Q: The target is acyl carrier protein from Phytoplasma mali: MIFQKIQEFIAEQLSIDKNNIKLESDLKEDLGIDSIDAVGLIIKIEEFFKLEVSDETLQKFKNVKDILEYIQQHVDNYDYLEKK

The starting binder is this nanobody: EVQLVESGGGLVQPGGSLRLSCAASGFSSIRYSIIHWVRRAPGKGEELVARILVVFGETYYADSVKGRFTISADISKNTAYLQMNSLRVEDTAVYYCARLDLLASVLTGIPPRLHWGQGTLVTVSS

Structure prediction before any mutation:
């Protein structure tokens, strides 16, 4: 679920086939994400998942898996705090 | 609906310093904005002096100002700055702040457009 949504956001941002986006895909070297693309992607993620990603954390994202793991930790905490 | 207000211009002698400010009004944060400083000297076209992608602190400088000018931003004050040191007569120009708001573009789906301030005059003269 979360991974599929990340694929959709990356595909939308870059206008590419989402099926070519894998967990091991390097954001810069494999997908060609530049700094402006990165901002667009992070905005989509923050708005959809209701997250705020610190500047320090943004600099640590290297591949798609890094983004997935970050969202999983924070979405799970969010759902727990909202309960139900 | 966002206004940019430049300030800090004035008359200064060669070798002097000025600090320009670009304050963004309203509640829209500059965190996901690109802020540009562009100057227009008399009889010349526009020159991109510096820009910053605020969230990453990623900067660009024109060769003519490298080592002398520093662009920065303070997200908490919603303001960008251009520190201008070792000023020269050829730095005389009207300096404009211009903003690309990437957050608004993503939220609306409309391609980003530059929003310009009114400009502030810098005169470097002995």

Where do they meet?

A: The structures and outcomes described here are unverified model predictions, not measurements. Numbering runs sequentially along each chain, with no antibody scheme.

The site is mostly helical, with a hydrophobic patch around target I36, V39 and I43 and acidic E46 and D55 beside it. The nanobody reaches it with R31, Y32 and I34 in CDR1, L53, F56 and E58 in CDR2, and L102, L103, V106 and L107 in CDR3. Each mutant is compared with the parent sequence, meaning the best design so far.

Q: Does F56->W in the binder raise, lower or preserve binding?

A: It is predicted to lower it sharply. F56 rests against target S35, A38, V39 and L58, whereas the mutant has no reliable binding pose. Tryptophan is also aromatic, so its extra bulk is the likely problem.

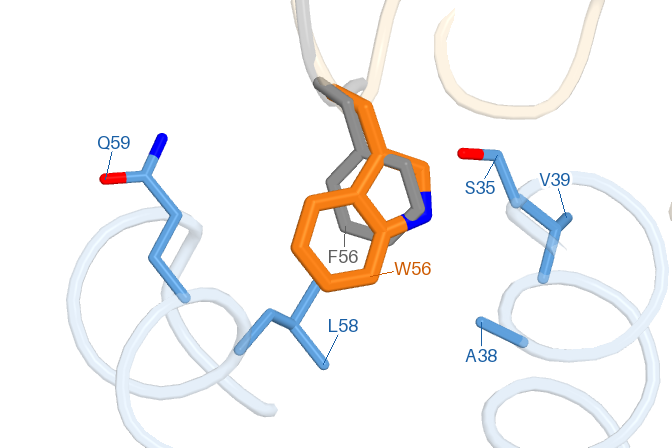
F56->W overlaid on the parent pose, with the old side chain gray, the new one orange, and target S35, A38, V39, L58 and Q59 blue. In every panel, a dashed line is a polar contact in that particular model; only those that persist from model to model count as bonds in the text.

Q: Rank V55->K/E58->Q/L102->G against the parent sequence. Which binds more strongly?

A: The parent sequence, by a wide predicted margin. There, V55 grazes target V39, D55 and L58, E58 hydrogen-bonds to target S35, and L102 leans on target V39. The mutant cannot be placed with confidence. Losing two hydrophobic side chains may matter, but the three effects cannot be separated.

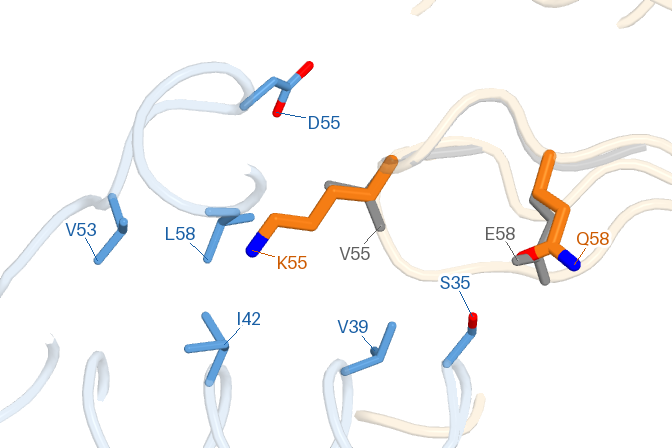
V55->K and E58->Q overlaid on the parent pose, near target S35, V39, D55 and L58.

Q: Is the effect of V55->Y/F56->Y/L107->P on affinity enhancing, neutral or detrimental?

A: Strongly detrimental, as modelled, with no dependable pose. The mutations enlarge V55, add a hydroxyl to the well-packed F56 ring, and replace the leucine lying against target E47. Crowding in CDR2 or a proline constraint in CDR3 could each contribute.

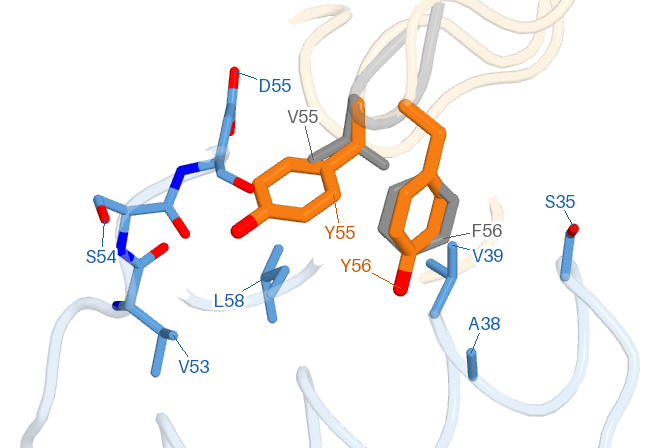
V55->Y and F56->Y overlaid on the parent pose, near target S35, V39, D55 and L58.

Q: Is the L102->D mutant a stronger binder than the parent sequence?

A: No, it is predicted to be far weaker. L102 covers target V39, and with aspartate no convincing complex emerges. Burying a charge against valine would cost hydration without supplying a polar partner.

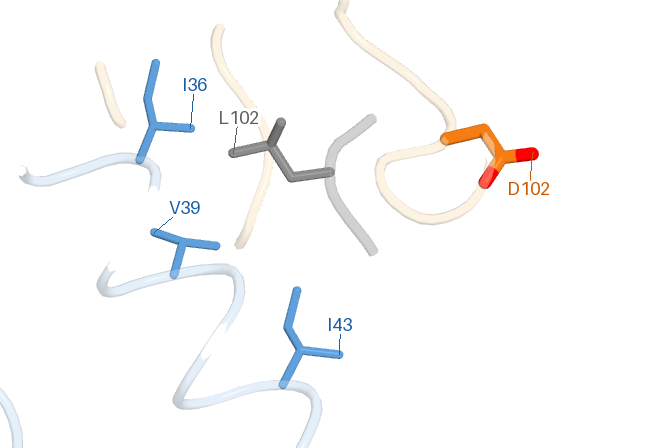
L102->D overlaid on the parent pose, near target I36, V39 and I43.

Q: What does L53->H do to binding?

A: It lowers predicted binding greatly. Binder L53 sits against target S35 and V39, while the mutant's placement is uncertain. A polar, rigid ring probably suits that spot less than an aliphatic side chain.

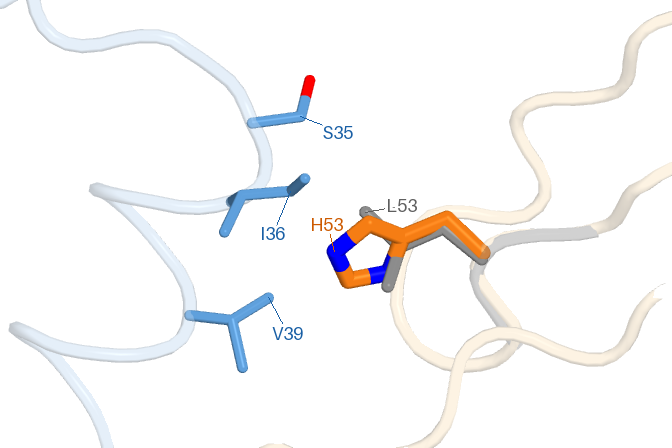
L53->H overlaid on the parent pose, near target S35, I36 and V39.

Q: Which binds more strongly, R31->D or the parent sequence?

A: The parent sequence is expected to, by far. R31 forms a salt bridge with target D55 and a hydrogen bond to the backbone of target V53. The mutant has no trustworthy pose, plausibly because aspartate can make neither interaction and faces like charges.

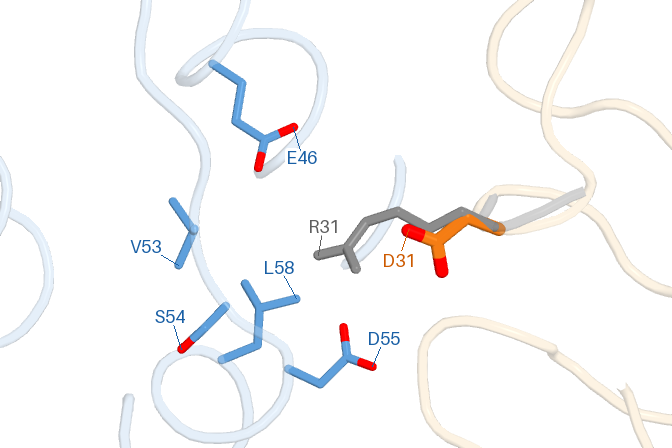
R31->D overlaid on the parent pose, near target E46, V53 and D55.

Q: How would you classify R31->Y?

A: Detrimental in the prediction, though less severely than aspartate. Again the binding geometry is unresolved. Tyrosine avoids charge repulsion but cannot replace the salt bridge to target D55, which suggests that arginine's positive charge is useful here.

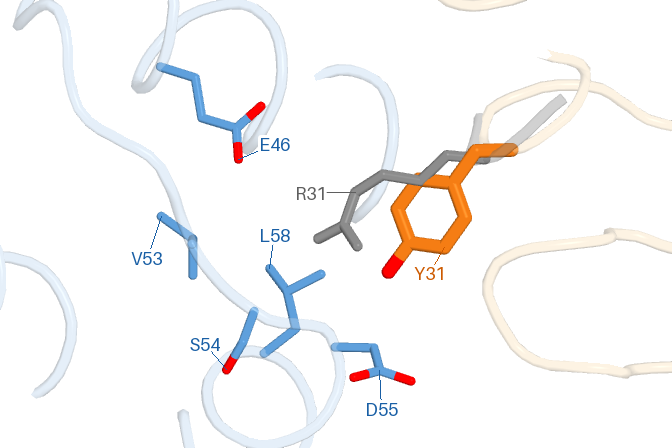
R31->Y with target E46, V53, D55 and L58.

Q: Does Y32->F make a stronger binder?

A: Yes, it is predicted to be stronger, and it becomes the parent sequence. Y32 touches target V39 and I43 and hydrogen-bonds to E46. F32 gives up that bond but adds target I42, while binder R31 gains a salt bridge to E46. Binder I34 loses its contact with target I36. Broader packing by the ring and the new charge pair may outweigh the losses.

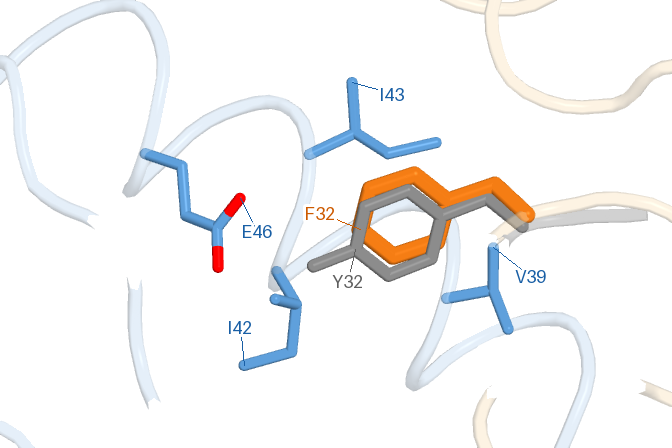
Y32->F with target V39, I42, I43 and E46.

Q: Does F56->L raise, lower or preserve binding?

A: It roughly preserves computed binding, so the parent sequence stays. Leucine keeps target S35 and V39 but loses A38 and L58. Binder V55 settles onto target V39 as F32 leaves it, and V106 gains target G40. These shifts may offset one another, and position 56 seems not to need a ring.

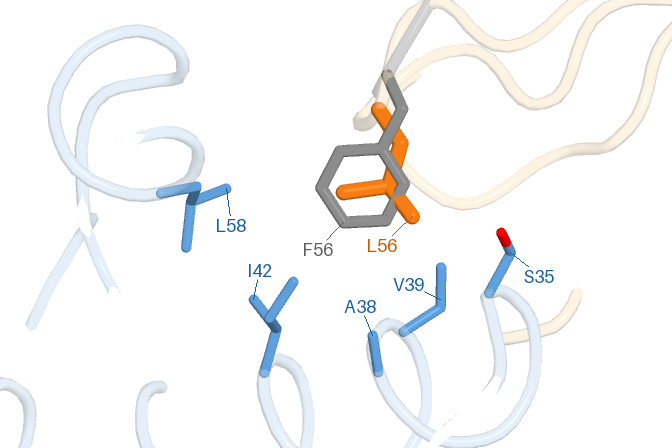
F56->L with target S35, A38, V39, I42 and L58.

Q: How does R31->E/F32->Y/L103->G rank against the parent sequence?

A: Far below it in predicted strength, and without a credible pose. Glutamate replaces the arginine that pairs with target E46 and D55, position 32 regains its hydroxyl, and glycine removes a side chain covering target I43. Repulsion would fit the R31->D result, but this mutant does not isolate it.

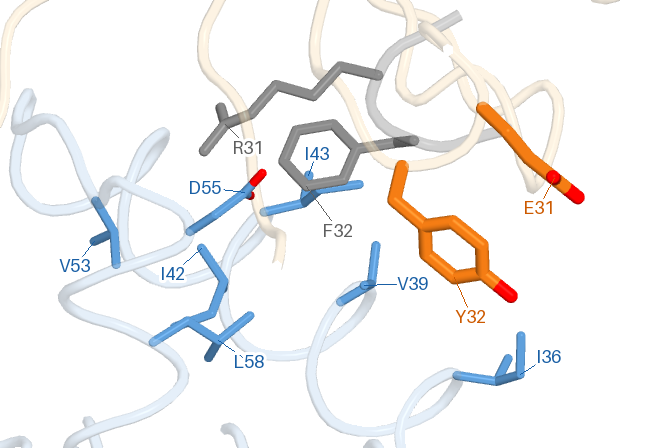
R31->E and F32->Y with target V39, I42, I43, V53 and D55.

Q: Is S28->T enhancing, neutral or detrimental?

A: Neutral, as modelled, and it is not kept. Neither side chain at this CDR1 position makes a lasting target contact, so the added methyl group probably has little to act on.

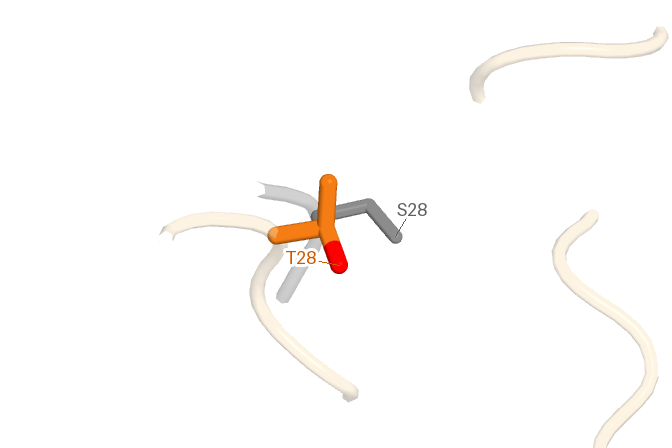
S28->T, with no target residue close enough to be drawn.

Q: Is V106->F stronger than the parent sequence?

A: No, it is predicted to be weaker. V106 lies against target I43 and K44. Phenylalanine keeps I43 and reaches V39 and G40, but loses K44. The contacts alone do not explain the drop, though the ring may fit this helix surface less well.

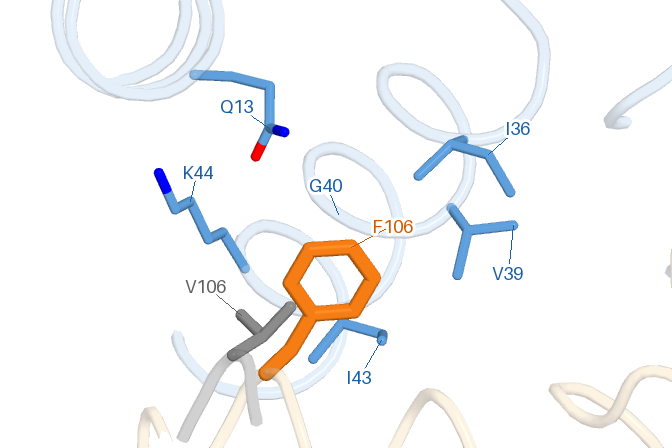
V106->F with target V39, G40, I43 and K44.

Q: What happens to binding with L53->Y/F56->S/V106->Q?

A: It falls steeply in the prediction, leaving no well-defined complex. Binder L53 and F56 both cover target S35 and V39, and V106 meets target I43 and K44. All three replacements add polar groups, which may weaken hydrophobic packing, but no single one can be blamed.

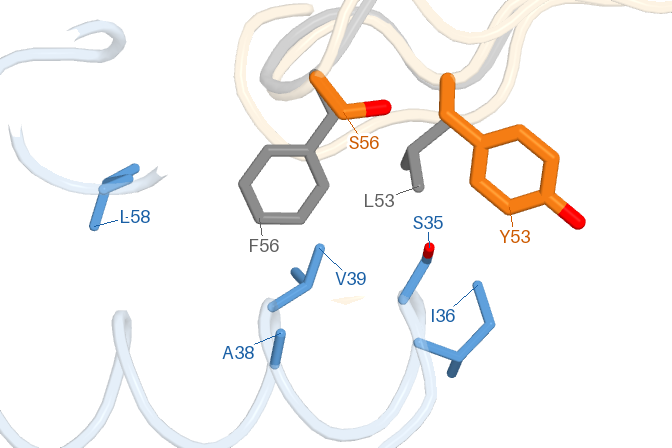
L53->Y and F56->S overlaid on the parent pose, near target S35, I36, A38, V39 and L58.

Q: Rank V55->Y alone against the parent sequence.

A: The parent sequence is predicted to bind much more strongly. V55 only brushes target V39, D55 and L58 in the starting complex, yet tyrosine leaves the pose in doubt. A lightly contacting position may still lack room for a large ring.

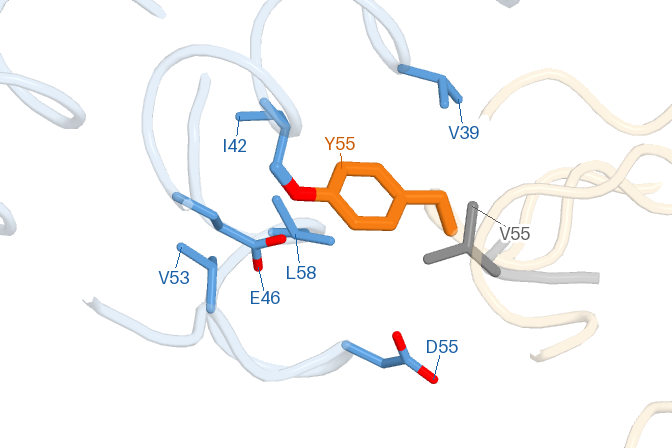
V55->Y with target V39, I42, D55 and L58.

Q: How would you classify F32->Y/F56->L/G57->Y?

A: Enhancing, as modelled, and all three mutations enter the parent sequence. Y32 keeps target I43 and regains its hydrogen bond to E46, giving up V39 and I42. L56 trades target A38 for I42, and Y57 grazes target D55, where glycine has no steady contact. Binder V55 gains target V39 and I42, R31 meets target E52 but loses its D55 salt bridge, and L103 slips off target I43.

F56->L alone looks neutral, and the earlier comparison favors F32 over Y32. The gain could therefore come from Y57 or from the combination, since G57->Y never appears alone.

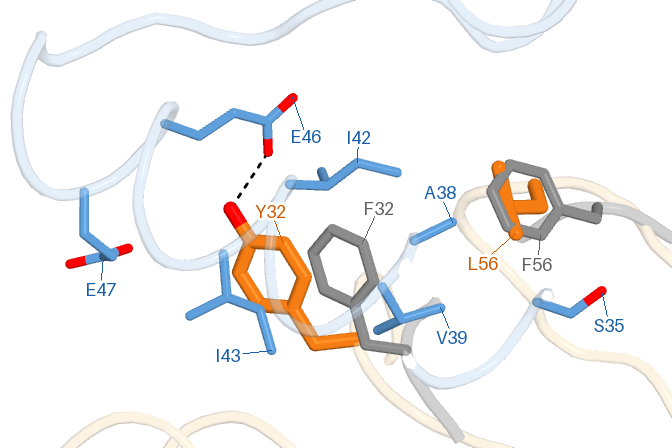
F32->Y and F56->L with target S35, V39, I42, I43 and E46.

Q: Is L53->V a stronger binder than this parent sequence?

A: Yes, it is predicted to be stronger, and it is kept. Valine only skims target S35 and V39, which leucine presses against. Meanwhile, binder R31 gains a salt bridge to target E52, Y57 settles on target D55, and L102 reaches target I36. Binder L56 loses target S35 and V39, and L103 loses target E47. A smaller side chain that stays nonpolar, unlike histidine, may let the loops seat better.

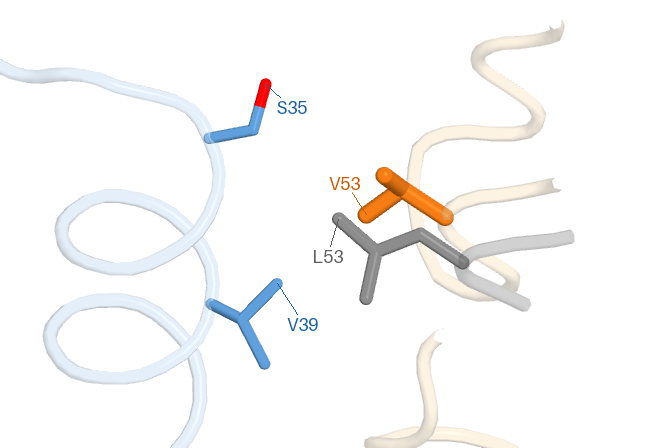
L53->V with target S35 and V39.

Q: Which design is best overall?

A: The one carrying L53->V/F56->L/G57->Y relative to the start: EVQLVESGGGLVQPGGSLRLSCAASGFSSIRYSIIHWVRRAPGKGEELVARIVVVLYETYYADSVKGRFTISADISKNTAYLQMNSLRVEDTAVYYCARLDLLASVLTGIPPRLHWGQGTLVTVSS

It is predicted to bind far better than the starting nanobody, with moderate confidence in its interface.

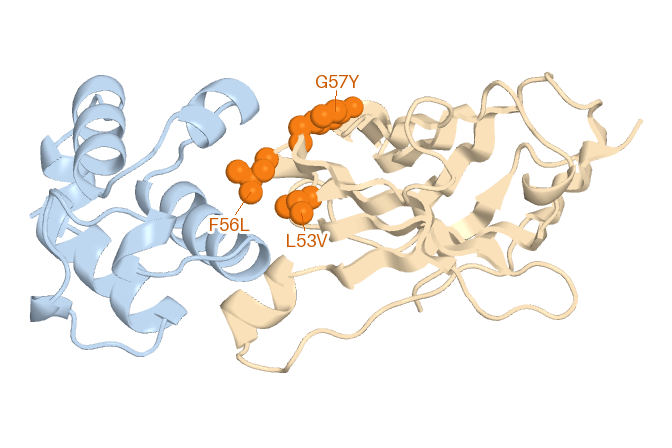
The final complex, with the target pale blue, the binder pale orange, and side chains that differ from the start as orange spheres.

Q: What does this target want from a binder?

A: The predictions favor modestly sized hydrophobic side chains over its helical patch: binder V55 on target V39 and I42, L56 on I42 and L58, L102 on I36 and V39, and L103 and V106 on I43. At binder position 53, they prefer valine.

Around that patch, they favor binder R31, which pairs with target E46 and E52 and hydrogen-bonds to the backbone of target V53. Binder position 32 holds an aromatic ring against target I43, with phenylalanine better in the starting context and tyrosine present in the best design. That design also has Y57 on target D55, a hydrogen bond from E58 to target S35, and a backbone hydrogen bond between L56 and target Q59, though their separate contributions are unknown.

The predictions argue against acidic residues at binder positions 31 and 102, histidine at 53, and the bulky rings of tyrosine at 31 or 55, tryptophan at 56 and phenylalanine at 106.